An asparagine on a helix of the target, a bacterial GYD domain-containing protein, offers its amide for hydrogen bonding amid charged neighbours. An 83-residue minibinder is modelled against this site. All structures and effects on binding here are computed predictions, not measurements.

Target: MTTYIMLVSWTEAGIRNVRDSPKRLDAAKKSLAEMGGSFKEFYLTMGDCDMVAVCDAPDDAVAARFALQLGMGGNVRTKTLKAFPEAAYREIINSLG

Starting binder: SAEEELERFLEGVSERGLERFLRLLESMIDGDDPAAWSDPVANRIYNRVNDIMREMGEDLAEDPENVRRAMRRVRRALRRKRR

In silico complex, binder last:
């Protein structure tokens, strides 16, 4: 199980229909769960993107498929970061010698 | 007119596309099928239809009667394709 941070922005169509966003989020949560992943956190943000989600997925291919499926609806564009939670971060730093 | 534009758009949507869109509209009334909102085809059709409906003051997200009006139009378009 791998952690991903998704930086999400509405397209023009997405913002025009922003009132539907909560229902689309609920559907996205169920879709990722069906793929074996889960949403851990979600935020509406102000700044360089509109939303941030912290997700788990079994592997990179599942994360990629989920991100592509989200974009195919035409409401969002995503940028996805593969992330190392703190314990893994500490292990990585410790391995540097 | 916005009504003519909507009718023309729906005529151009495939029978399967209209069926998927209808399922999404039904979920807005009944609330029973969250998977409908995951369908990328239905979402794209919804967005275009709601852009046109909004020009008529009938935003689908604002009033269930607007959703019912859209459903009647979709059912009419489906009947024409199935003839």
């Amino acid at each position: 199980m791998t952690t991903y941070i998704m930086l999400v922005s509405w397209t023009e169509a997405g913002i025009r229909n922003v009132r539907d966003s909560p229902k689309r989020l609920d559907a996205a949560k169920k879709s990722l769960a069906e793929m074996g992943g889960s949403f851990k956190e979600f935020y509406l943000t102000m700044g360089d993107c509109d939303m941030v989600a912290v997700c788990d997925a079994p592997d990179d291919a599942v994360a990629a498929r989920f991100a592509l499926q989200l974009g195919m609806g035409g409401n969002v564009r995503t940028k996805t970061l593969k992330a190392f939670p703190e314990a893994a971060y500490r292990e990585i730093i410790n391995s540097l010698g | 007119s916005a009504e003519e534009e909507l009718e023309r758009f729906l005529e151009g949507v495939s029978e399967r596309g209209l069926e998927r869109f209808l399922r999404l509209l039904e979920s807005m009334i009944d609330g029973d099928d969250p998977a409908a909102w995951s369908d990328p085809v239905a979402n794209r059709i919804y967005n275009r239809v709601n852009d046109i409906m909004r020009e008529m003051g009938e935003d689908l997200a604002e009033d269930p009667e607007n959703v019912r009006r859209a459903m009647r139009r979709v059912r009419r378009a489906l009947r024409r394709k199935r003839r």

## Variant 1

What does the binder loop swap Ala61→Gln do?

Prediction: It is superior by the score and becomes the running best. Alanine only rests against target Arg19. The longer glutamine keeps that contact and hydrogen-bonds to the target's Asn17 and the backbone of Arg16 and Arg19, probably anchoring the loop.

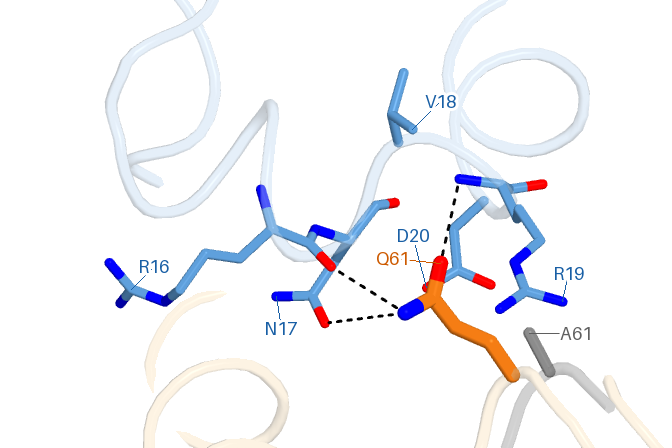
Ala61→Gln, with the old side chain gray, the new one orange and target residues Arg16 to Asp20 blue. Dashes in these pictures mark polar contacts in a single prediction; the text counts only contacts that most of the models share.

## Variant 2

How does Met28→Tyr + Trp37→Tyr, in helices 2 and 3, fare?

Prediction: The pair is expected to hurt greatly. Binder Tyr28 meets target Asp20, which methionine only grazed. However, where tryptophan covered the target's Asp20, Lys23 and Arg24, the smaller ring lies against Lys23 and Ala27. Either swap could be responsible.

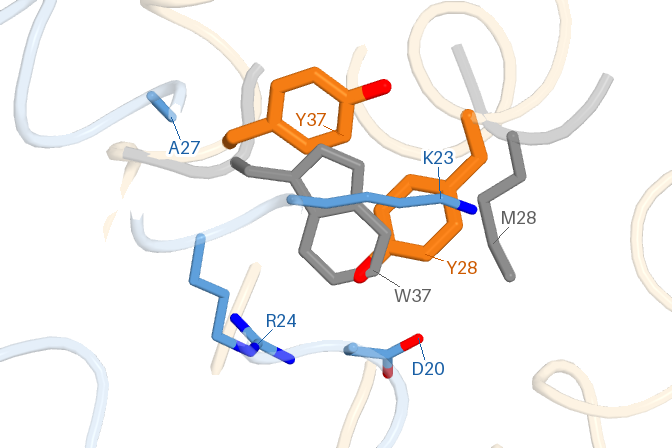
Met28→Tyr + Trp37→Tyr beside target Asp20, Lys23, Arg24 and Ala27.

## Variant 3

What follows from Asn47→Gly in helix 4?

Prediction: This variant is inferior by the score. Asparagine touches the target's Ala13 and hydrogen-bonds to its Asn17 and Asn75. Glycine has no side chain to do so and may also loosen the helix.

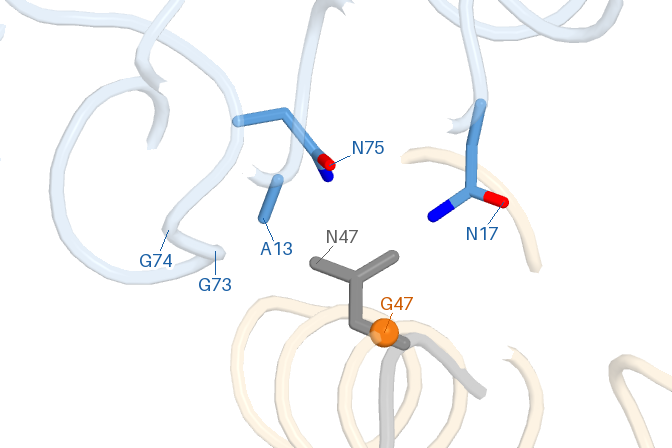
Asn47→Gly near target Ala13, Asn17 and Asn75.

## Variant 4

Does Ser27→Asp in helix 2 matter?

Prediction: It is expected to help and joins the running best. Serine has no stable partner, whereas aspartate forms a salt bridge with target Lys23, the likely source of the gain.

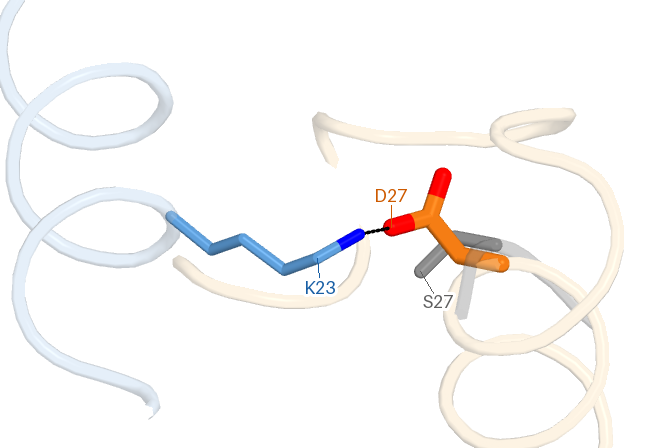
Ser27→Asp beside target Lys23.

## Variant 5

How does the loop take Gln61→Ile?

Prediction: By the score, the result is far inferior. Isoleucine still leans on target Arg19, but its hydrocarbon side chain cannot replace glutamine's hydrogen bonds to the target backbone.

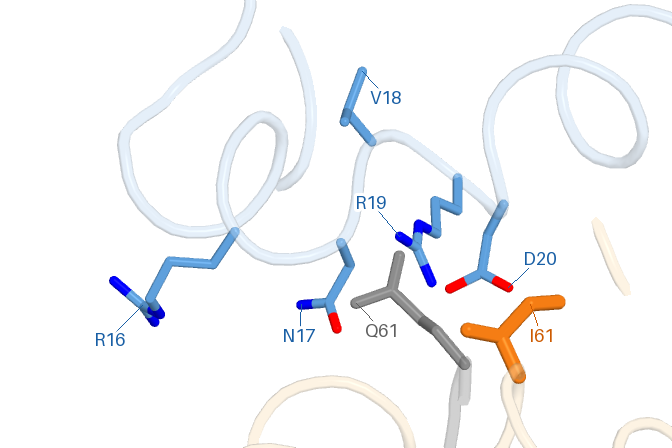
Gln61→Ile with target Arg16 to Asp20.

## Variant 6

What is the effect of Tyr46→Arg in helix 4?

Prediction: It is expected to hurt badly. Tyrosine lies against the target's Asn17 and Asp20, hydrogen-bonding to the latter. Arginine hydrogen-bonds to that asparagine and forms a salt bridge with the aspartate, which apparently cannot make up for the ring's packing.

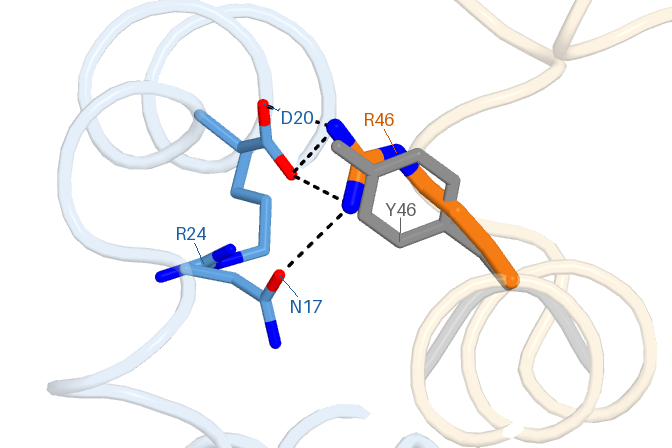
Tyr46→Arg near target Asn17, Asp20 and Arg24.

## Variant 7

Where does Trp37→Tyr + Gln61→Ser, in helix 3 and the loop, leave the design?

Prediction: It is far inferior by the score. Binder Tyr37 keeps the target's Lys23 and Arg24 but loses its Asp20, and the short serine lacks glutamine's bonds to the target backbone. Binder Asp27 also loses its salt bridge. The two swaps' effects cannot be separated.

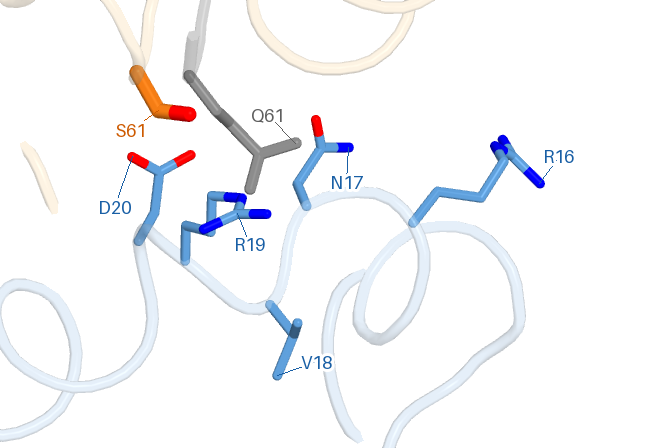
Gln61→Ser with target Arg16 to Asp20.

## Variant 8

What happens with Arg44→Lys + Asn47→Lys in helix 4?

Prediction: Together they are expected to hurt severely. In the running best, binder Arg44 bonds to the backbone of target Met72, and binder Asn47 to target Asn17 and Asn75. The variant cannot be placed reliably on the target, so there are no new contacts to interpret.

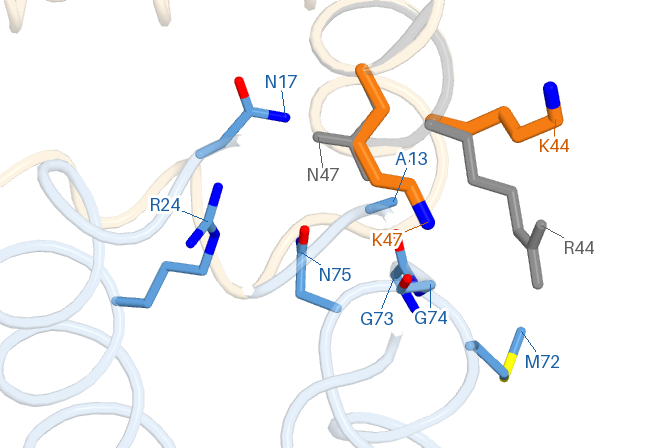
Arg44→Lys + Asn47→Lys, laid onto the earlier pose, near target Asn17, Met72 and Asn75.

## Variant 9

How does Ser38→Ala + Asn50→Leu, in helices 3 and 4, compare?

Prediction: By the score, it is inferior to the running best. Alanine touches target Ala27 as serine did, while leucine turns a hydrogen bond with target Asn17 into simple packing. Binder Arg54 also loses its bond to that asparagine. A thinner polar network may be the cause, though neither swap is tested alone.

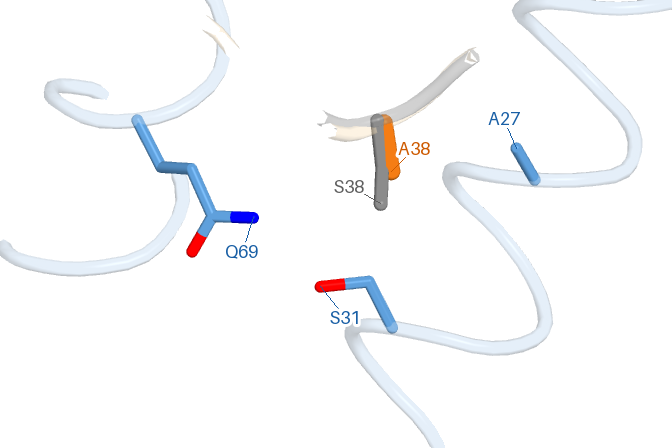
Ser38→Ala near target Ala27, Ser31 and Gln69.

## Variant 10

What does Arg44→Thr do in helix 4?

Prediction: This swap is expected to hurt. Arginine bonds to the backbone of target Met72 and lies against target Gly73. Threonine, seemingly too short, only brushes them.

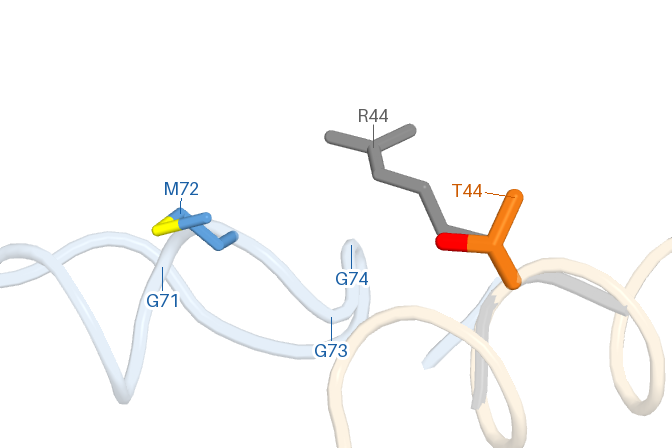
Arg44→Thr with target Gly71 to Gly74.

## Variant 11

What comes of Gln61→Ala, restoring the starting loop residue?

Prediction: The reversal is far inferior by the score. Contact with target Arg19 survives, but the hydrogen bonds to the target backbone vanish, as with isoleucine and serine. This points to the amide as the useful feature.

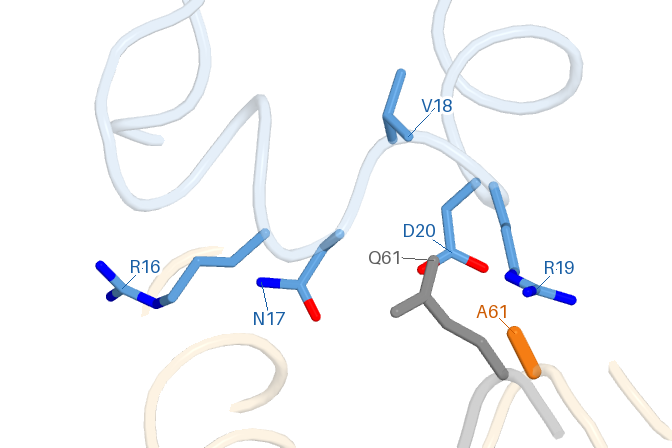
Gln61→Ala with target Arg16 to Asp20.

## Variant 12

How does helix 4 respond to Tyr46→Gln + Asn47→Leu?

Prediction: The combination is expected to hurt greatly. It removes both the ring lying on target Asn17 and Asp20 and the amide bonded to target Asn17 and Asn75. No dependable arrangement of the complex emerges, leaving each swap's share unknown.

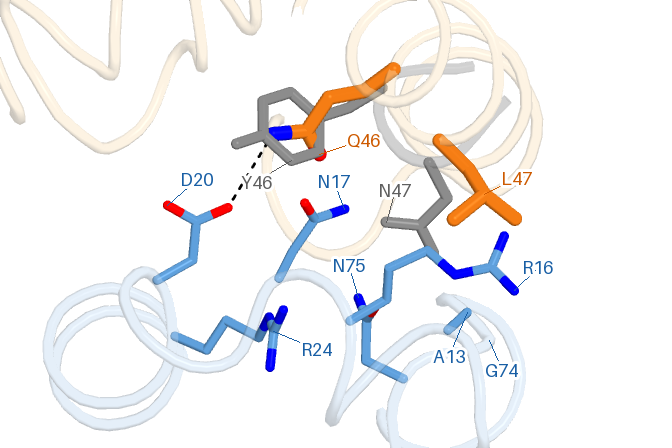
Tyr46→Gln + Asn47→Leu near target Ala13, Asn17, Asp20 and Asn75.

## Variant 13

What about Arg44→Ala in helix 4?

Prediction: It is far inferior by the score. Alanine gives up the bond to target Met72 and scarcely reaches target Gly73, again suggesting that this position needs a long hydrogen-bond donor.

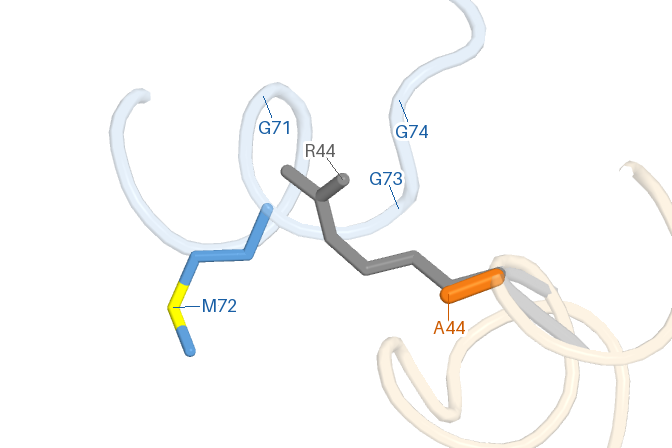
Arg44→Ala with target Gly71 to Gly74.

## Variant 14

What results from Met28→Lys + Ser38→Phe, in helices 2 and 3?

Prediction: The pair is superior by the score, and both swaps enter the running best. Lysine forms a salt bridge with target Asp20, which methionine hardly reached. Where serine met only the target's Ala27, phenylalanine also covers its Ala28, Ser31, Phe66, Gln69 and Leu70, a largely nonpolar patch suited to an aromatic ring. Charge pairing, burial or both could explain the gain.

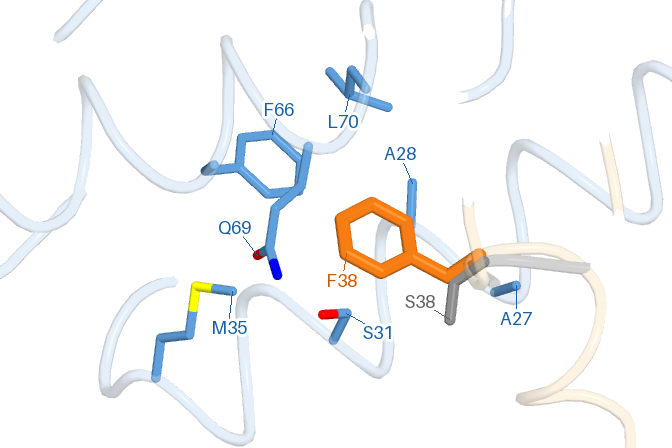
Ser38→Phe among target Ala27, Ala28, Ser31, Phe66, Gln69 and Leu70.

## Variant 15

How does Trp37→Gln + Pro40→Gln, in helices 3 and 4, turn out?

Prediction: These swaps are expected to hurt badly. Flexible polar side chains replace the tryptophan on target Asp20, Lys23 and Arg24 and the proline on target Met72. Lost packing is a plausible cause, but the variant's placement is too uncertain to tell.

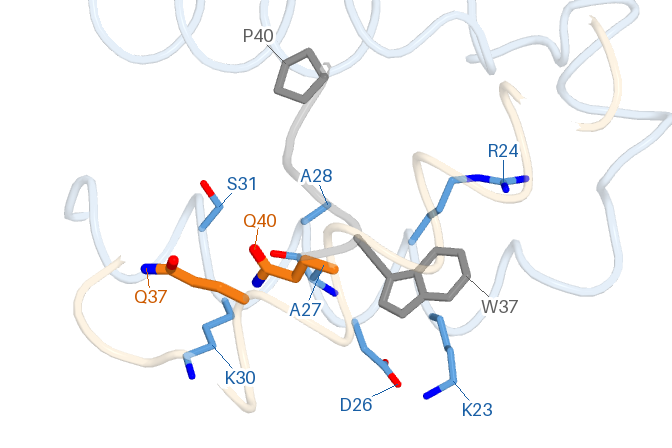
Trp37→Gln + Pro40→Gln, laid onto the earlier pose, near target Lys23, Arg24 and Ala27.

## Variant 16

What does Lys28→Gly + Asp51→Glu, in helices 2 and 4, change?

Prediction: The design is inferior by the score. Glycine drops the salt bridge to target Asp20, and glutamate, despite keeping the charge, does not hold aspartate's bridge to target Arg16. Binder Asp27 also parts from target Lys23. Any of these losses may contribute.

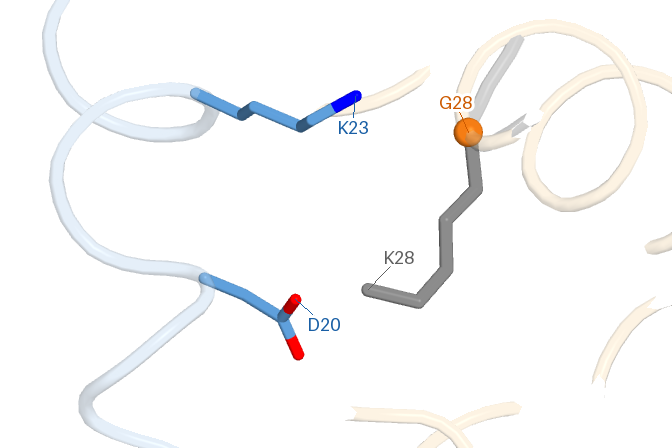
Lys28→Gly beside target Asp20 and Lys23.

## Variant 17

How does the charge reversal Arg44→Glu in helix 4 fare?

Prediction: It is expected to hurt. Glutamate cannot donate arginine's hydrogen bond to target Met72 and finds no lasting partner, while binder Phe38 loses target Ser31 and Phe66. The contacts do not explain why glutamate and threonine cost less than alanine here.

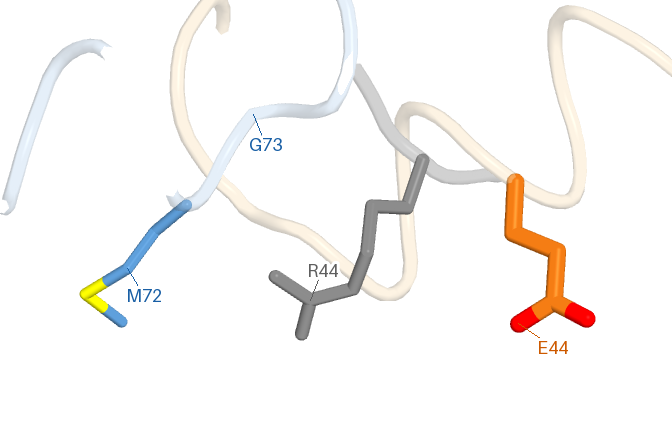
Arg44→Glu beside target Met72 and Gly73.

## What the target wants

The overall best is variant 14, carrying Ser27→Asp + Met28→Lys + Ser38→Phe + Ala61→Gln. It is far superior to the start by the score, and its interface is predicted with confidence.

Final binder: SAEEELERFLEGVSERGLERFLRLLEDKIDGDDPAAWFDPVANRIYNRVNDIMREMGEDLQEDPENVRRAMRRVRRALRRKRR

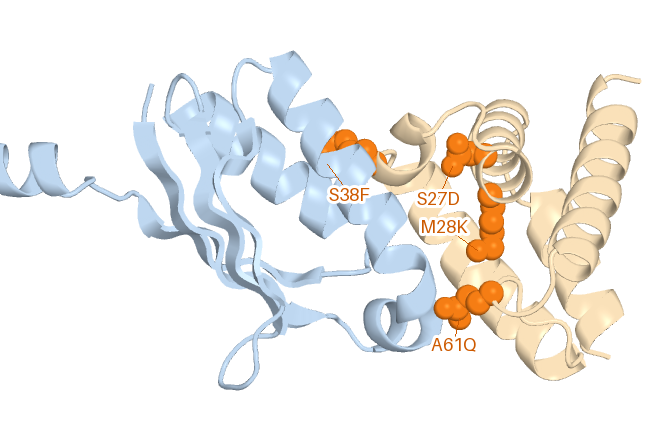
The final complex, with the target pale blue, the binder pale orange and side chains that differ from the start as orange spheres.

The predictions favor a hydrogen-bond network around target Asn17, supplied by binder Asn47, Asn50 and Arg54. They also favor long donors that reach the target backbone, namely binder Arg44 and Gln61. Opposite charges line the site: binder Asp27 pairs with target Lys23, binder Lys28 with target Asp20, and binder Asp51 with target Arg16, although only the first pairing is tested alone.

For packing, the favored design uses aromatic rings, with binder Trp37 and Tyr46 against polar side chains and Phe38 on the nonpolar patch, while binder Pro40 rests on target Met72. The evidence for binder positions 37, 38 and 40 comes only from paired swaps.

The predictions argue against shortening binder Arg44 or reversing its charge, removing the amide at 47 or 61, and trading the ring at 46 for arginine. Less directly, they also disfavor shrinking the tryptophan at 37.